Student: A tryptophan sits in a helix at this site on the target, a Rap1a immunity protein domain-containing protein from Sphingomonadaceae. The binder is a nanobody, numbered sequentially along its chain.

The target: MKVRYIVTIAVFCSASAASASMNAQLFYAKAVALEKKGMGAMLSKDLKPVMNEMKASGAAVKAENEAAKKLGSPLYCPPAKSGSMNSKQLLALFGAIPESRRKTINVQTAWKEILVKKFPC

The starting nanobody: EVQLAESGGGLVEPGGSLRLSCAASGRSISGANLGWGRQAPGKQRELVATIDPYGDTAYVDSVKGRFTISRDNAKNTVYLQMNSLKPEDTAVYYCNAVYFDDDFVLTESWGQGTQVTVSS

Modelled complex:
């Protein structure tokens, strides 16, 4: 077998592994539990997985919007200057999605819906 | 992205005090969650103190009552007052910022660190 075959498989597998996103209800439940710990949540073992999911989902939603902009139809239109957002504000945005909906979508989809609603074009 | 630069580390005797400073540039810290982490030799970096945009703080038990985090948004600076220092506090101390960037992507930044050595 040639080395080219192994490289092709590795690239394909890496791309597939990078696209997984946590269920939105699972994420919300973990984030609510962290919030109940107050500022002590910043020191919890669960903080890193929740932050990493939010980072990854945020980056993925940004990429979707950039692709949509290139096609002339951006999904959402944020202001030029970003505002602040704390954990309470973040949880309120996820909490506004009905629980039955959160159970059926991932964090990436939930975040996209949040930004589309928050920053209509 | 925010750039963070720590200062104020040094050598101190057990029971002594140090005040660390972290100057931020490139972005206002007023909307960020800020913190201090430390990394002792052979260990993973751990957060020891945090402060949110509203001034609410949290500490690990090992520093509670001895360390005080504060922020001065006007100076774009975060501080760590460290009192009653112990040899166990010996580590490189790193400033931390967590914020949403202009594309609403959650972003985490760390400084280069400042050495704190508590001699004993």
């Amino acid at each position: 077998m040639k080395v080219r075959y192994i490289v092709t498989i590795a690239v394909f597998c890496s791309a597939s592994a990078a696209s997984a996103s946590m269920n939105a209800q699972l994420f919300y439940a973990k984030a609510v539990a962290l919030e109940k710990k107050g500022m002590g949540a910043m020191l919890s073992k669960d903080l890193k997985p929740v932050m990493n999911e939010m980072k990854a989902s945020g980056a993925a939603v940004k990429a979707e919007n950039e692709a949509a902009k290139k096609l002339g139809s951006p999904l959402y239109c944020p202001p030029a200057k970003s505002g602040s957002m704390n954990s309470k504000q973040l949880l309120a945005l996820f909490g506004a999605i009905p629980e039955s909906r959160r159970k059926t979508i991932n964090v990436q989809t939930a975040w996209k819906e949040i930004l589309v609603k928050k920053f209509p074009c | 992205e925010v750039q963070l630069a720590e200062s104020g580390g040094g050598l101190v005797e057990p029971g002594g005090s140090l005040r660390l400073s972290c100057a931020a540039s490139g972005r206002s810290i007023s909307g960020a969650n800020l913190g201090w982490g430390r990394q002792a030799p052979g260990k993973q970096r751990e957060l020891v103190a945090t402060i949110d945009p509203y001034g609410d703080t949290a500490y690990v038990d090992s520093v509670k009552g001895r360390f005080t985090i504060s922020r001065d948004n006007a100076k774009n600076t975060v501080y760590l007052q460290m009192n009653s220092l112990k040899p166990e506090d010996t580590a490189v101390y790193y400033c931390n910022a967590v914020y949403f960037d202009d594309d609403f992507v959650l972003t985490e930044s760390w400084g280069q660190g400042t050495q704190v050595t508590v001699s004993s």

How do they meet?

Tutor: The binder's CDR3 loop lies against that tryptophan, W111, and its neighbours, while CDR2 meets the target's M39 and M42. All structures and binding outcomes here are computed, not measured. Each round makes replacements in the best binder so far, the template.

Student: What comes of G to Y at position 31, D to Y at 102, D to Q at 103 and L to E at 106?

Tutor: Binding is predicted to be much weaker, with no reliable pose. Charging L106, which lay against the target's M51 and M54, may be costly, as may losing D103's salt bridge to target K62.

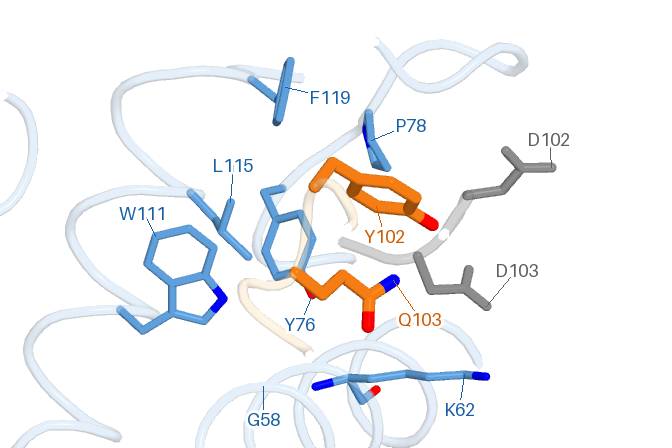
D to Y at 102 and D to Q at 103, overlaid on the earlier pose near K62 and Y76, with old side chains gray, new ones orange and target residues blue. Dashes in these pictures mark polar contacts in a single prediction; the text counts only contacts that most of the models share.

Student: And I to V at position 51, A to V at 58, D to E at 101 and F to I at 104?

Tutor: This too is predicted to bind far more weakly, and cannot be placed confidently. F104 nestled among the target's P78, L115 and F119, a pocket isoleucine may fill poorly.

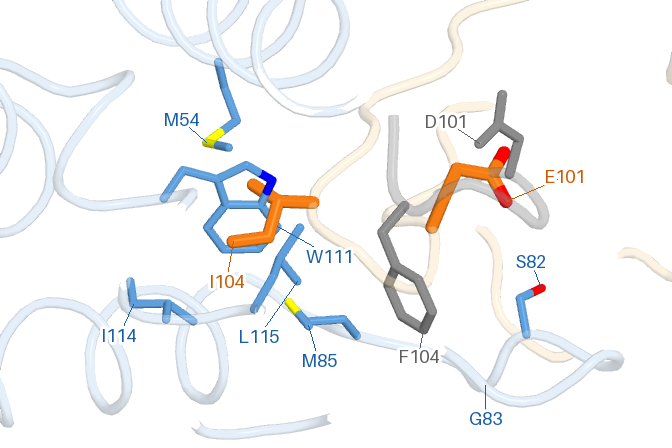
F to I at 104 and D to E at 101, overlaid on the earlier pose near S82, W111 and L115.

Student: What about R to Y at position 27 and F to Y at 104?

Tutor: The pair is predicted to bind more tightly and becomes the template. Y104 keeps the old ring's contacts, adds target M85, and hydrogen-bonds to the backbone of target G83, while its own backbone bonds to W111. Position 27 loses its hydrogen bond to target S82, so Y104 is the likelier contributor, though it is not isolated.

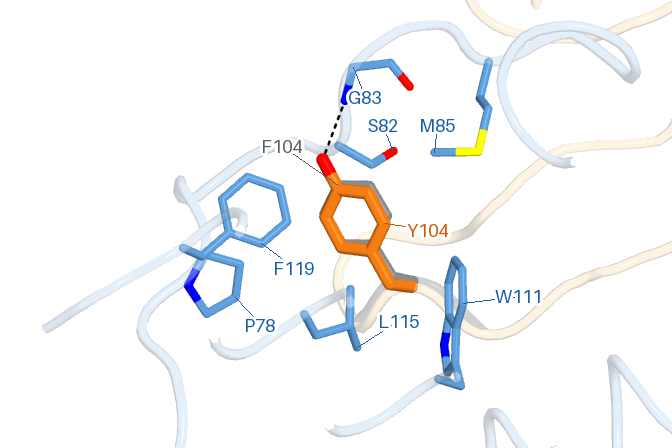
F to Y at 104 among P78, G83, W111 and F119.

Student: Take V to I at position 98, Y to G at 104 and T to R at 107.

Tutor: Much weaker binding is predicted, without a dependable pose. V98 touched target M51 and T107 had no steady partner, but the main suspect is glycine, which has no side chain to fill the pocket.

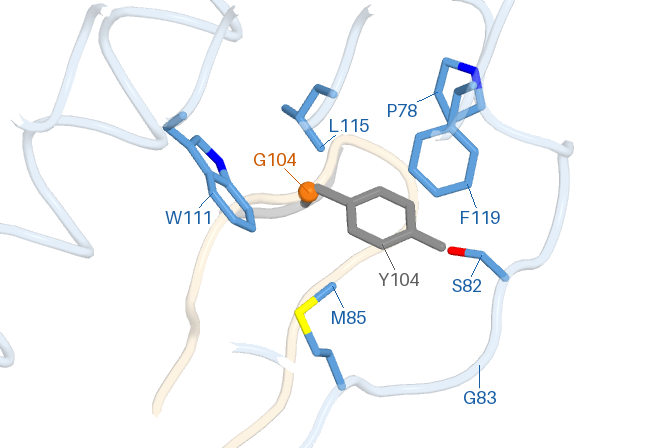
Y to G at 104 beside P78, W111 and L115.

Student: How do T to I at position 50 and T to K at 57 fare?

Tutor: They are predicted to bind more weakly. In CDR2, I50 reaches target M42 as well as M39, while K57 only grazes M39. The binder's V60 leaves M39, and its Y54 switches hydrogen-bond partner from target Q89 to N86. These contacts do not clearly explain the decline.

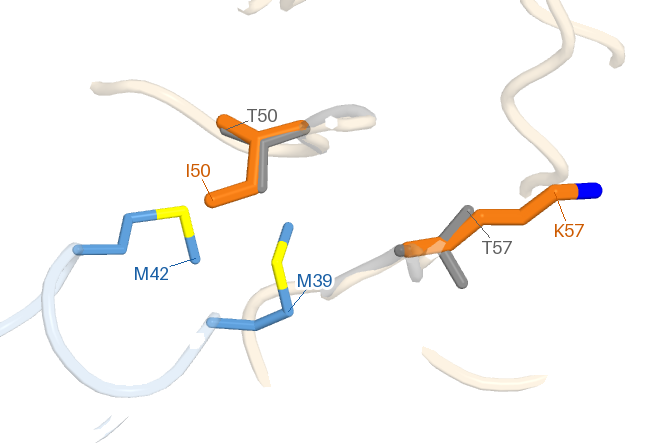
T to I at 50 and T to K at 57 near M39 and M42, with the old binder overlaid on the new pose.

Student: Suppose S to D at position 28, D to N at 52, F to Y at 100 and Y to G at 104.

Tutor: The design is predicted to bind much more weakly, in a different pose. D28 gains a backbone hydrogen bond to target N86, but N52 loses its bond there. Y100 lacks phenylalanine's contact with W111, and G104 merely brushes the target.

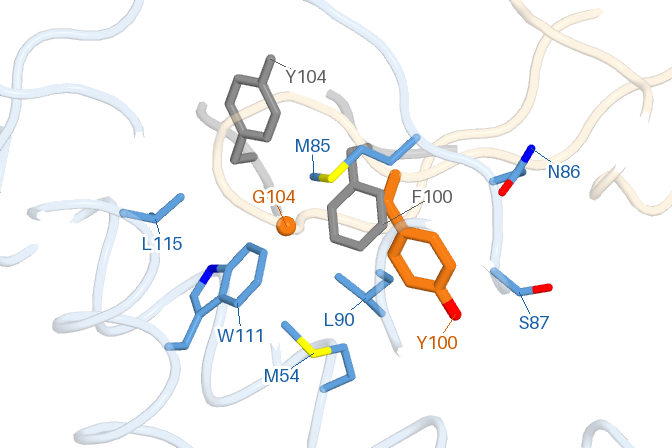
F to Y at 100 and Y to G at 104 near M85, L90 and W111.

Student: What of D to N at position 52 with V to E at 105?

Tutor: Predicted binding is far weaker, and no convincing pose emerges. V105 rested on the target's helix at G58, A59 and K62, where a long, charged side chain may fit badly.

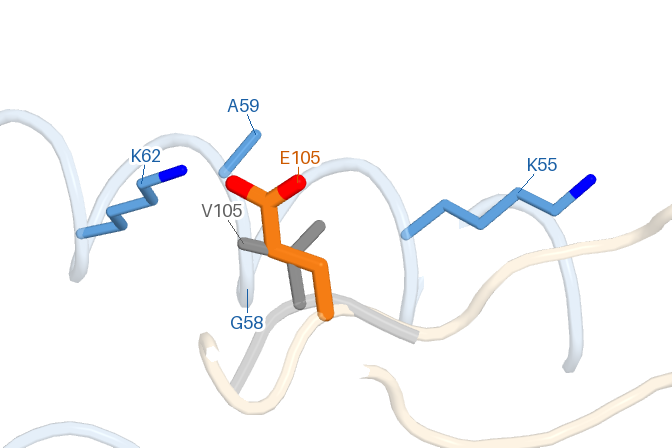
V to E at 105 beside G58, A59 and K62.

Student: And D to N at positions 52 and 56, Y to G at 104 and V to T at 105?

Tutor: The nanobody is expected to bind much more weakly, and sits differently. G104 gives up the pocket, T105 has no steady contact, and the asparagines only skim the target's E35 and K36.

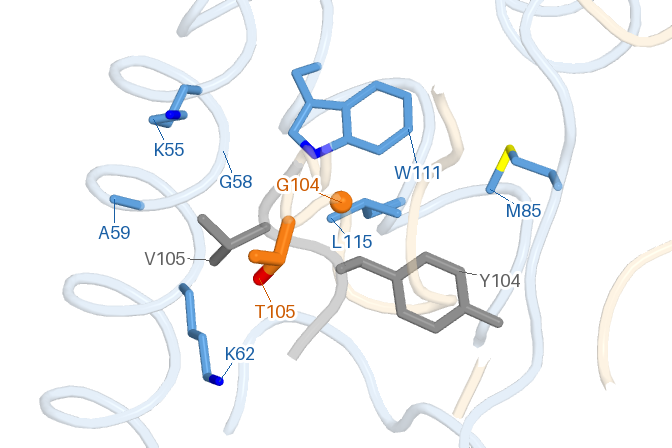
Y to G at 104 and V to T at 105 near G58, K62 and W111.

Student: Consider N to S at position 33, D to K at 103 and Y to T at 104.

Tutor: A large weakening is predicted. In CDR1, S33 drops the hydrogen bond to target M85's backbone. K103 abandons the salt bridge with target K62, now a like charge, and moves to S82 and F119. T104 still touches target L115 but misses P78 and F119, probably being too short.

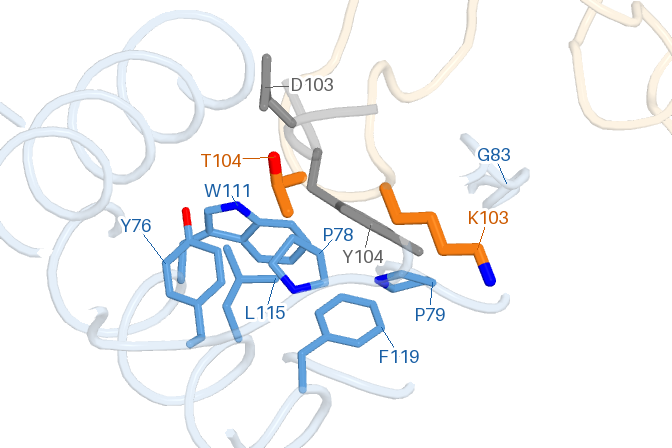
Y to T at 104 and D to K at 103 near Y76, L115 and F119.

Student: What happens with D to N at position 52, Y to G at 104, V to T at 105 and T to I at 107?

Tutor: It is predicted to bind far more weakly, with its placement uncertain. Stripping the ring from 104 and making 105 more polar plausibly loosens CDR3's hydrophobic grip.

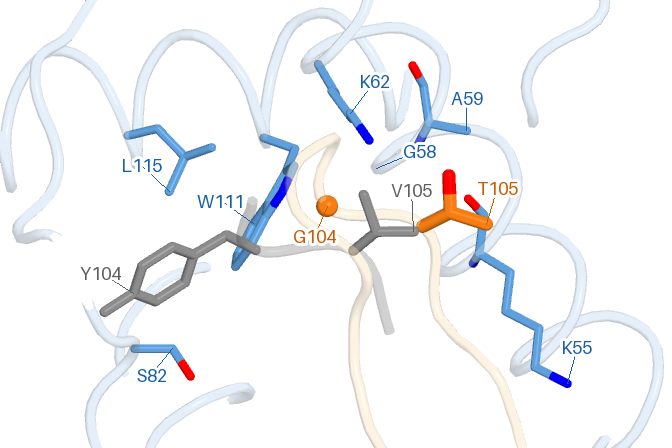
Y to G at 104 and V to T at 105, overlaid on the earlier pose near K62, W111 and L115.

Student: How about G to D at position 31, N to P at 33, P to E at 53 and Y to G at 104?

Tutor: Again binding is modelled as much weaker, with no trustworthy pose. Besides losing the ring, the binder gives up N33's hydrogen-bonding side chain, and puts a charge where P53 leaned on target S84.

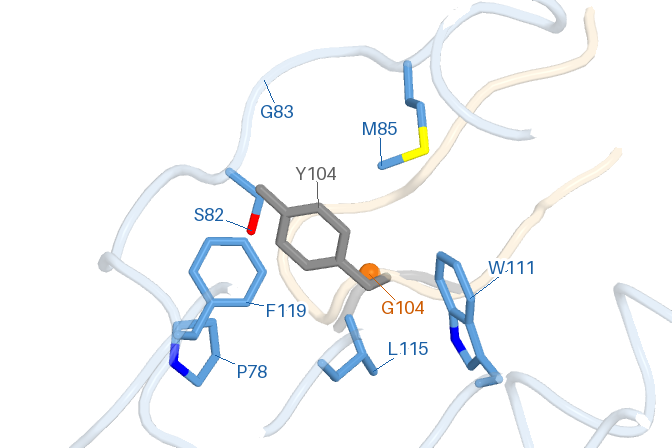
Y to G at 104 beside M85, L115 and F119.

Student: And Y to D at position 54, D to G at 102 and V to E at 105?

Tutor: These are predicted to bind much more weakly. E105 does form a salt bridge with target K62, but the pose shifts. D54 loses tyrosine's hold on target Q89, G102 loses a hydrogen bond to S82's backbone, and Y104 loses its bond to W111. The new charge pair apparently cannot compensate.

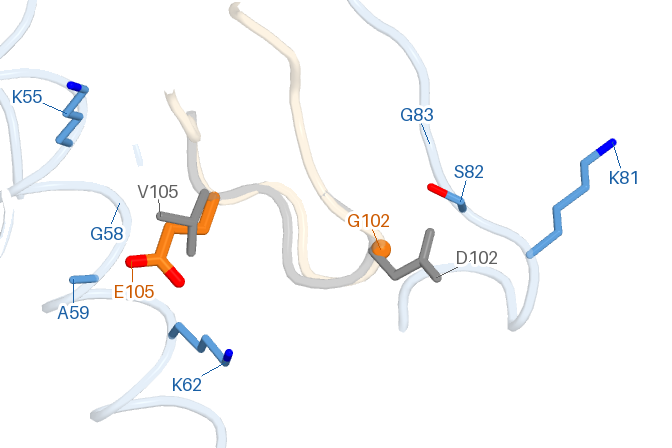
V to E at 105 and D to G at 102 near K62, K81 and S82.

Student: What follows from D to E at position 102, D to R at 103 and L to F at 106?

Tutor: Far weaker binding is expected, and the pose is unresolved. Arginine could be repelled by target K62, and phenylalanine may crowd leucine's place against target M51 and M54.

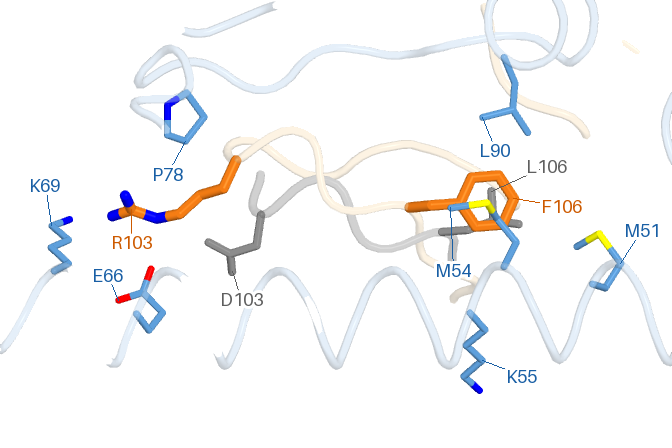
L to F at 106 and D to R at 103 near M51, M54 and E66.

Student: Take T to I at position 50, D to N at 52, F to W at 100 and T to I at 107.

Tutor: This combination is predicted to bind more tightly and becomes the template. The pose shifts, with I50 against target M39 and M42, and N52 and D56 also on M39. W100 stays on target M54, M85 and L90, though without the W111 contact, and I107 has no steady partner. Methionines suit large nonpolar neighbours, but no replacement can claim the gain. I50, N52 and I107 all appeared in weaker designs, so context seems to matter.

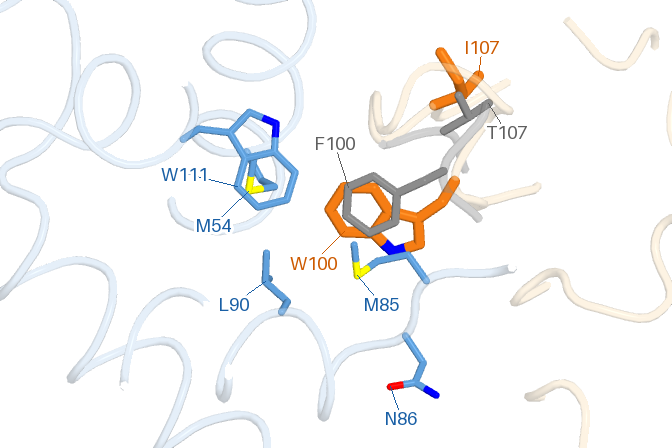
F to W at 100, with T to I at 107, near M54, M85 and L90.

Student: And Y to R at position 27, P to V at 53 and V to A at 105?

Tutor: Tighter binding is predicted, and these carry forward. R27 only grazes target G83, V53 has no steady contact, and A105 retains target G58 and K62. Elsewhere, the binder's W100 reaches W111 and hydrogen-bonds to M85's backbone, and its D101 pairs with K62. Perhaps the smaller alanine lets CDR3 settle closer.

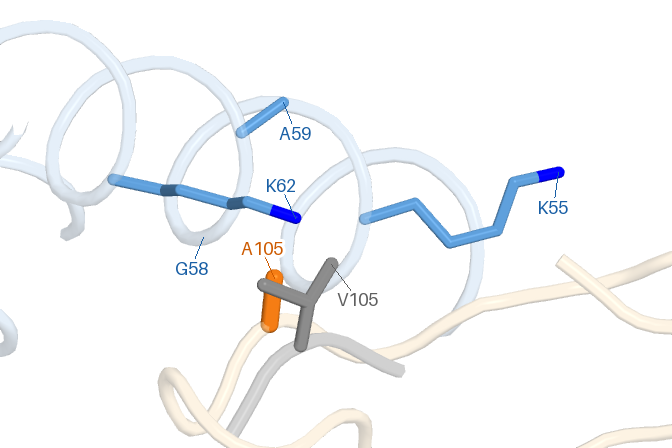
V to A at 105 beside G58 and K62.

Student: Which design is best overall?

Tutor: That one, with a confidently modelled interface. It is predicted to bind much more tightly than the start.

Its sequence: EVQLAESGGGLVEPGGSLRLSCAASGRSISGANLGWGRQAPGKQRELVAIINVYGDTAYVDSVKGRFTISRDNAKNTVYLQMNSLKPEDTAVYYCNAVYWDDDYALIESWGQGTQVTVSS

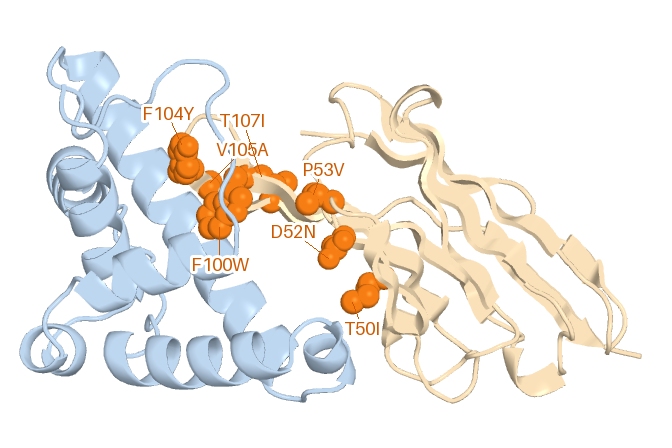
The final complex, target pale blue and binder pale orange, with side chains that differ from the start as orange spheres.

Student: So what does this target want?

Tutor: The predictions favor aromatic side chains in CDR3: tyrosine at 104 among the target's P78, L115 and F119, and tryptophan at 100 against M54, M85 and W111, each also bonding to target backbone. They favor a small nonpolar residue at 105 facing G58, leucine at 106 against the methionines, and acids at 101, 103 and 108 near the target's lysines. In CDR2, I50 and its neighbours cover M39 and M42.

They disfavor designs that lose the ring at 104, put a positive charge at 103, or make 105 or 106 acidic. These changes always came with others, so their individual costs remain inferences.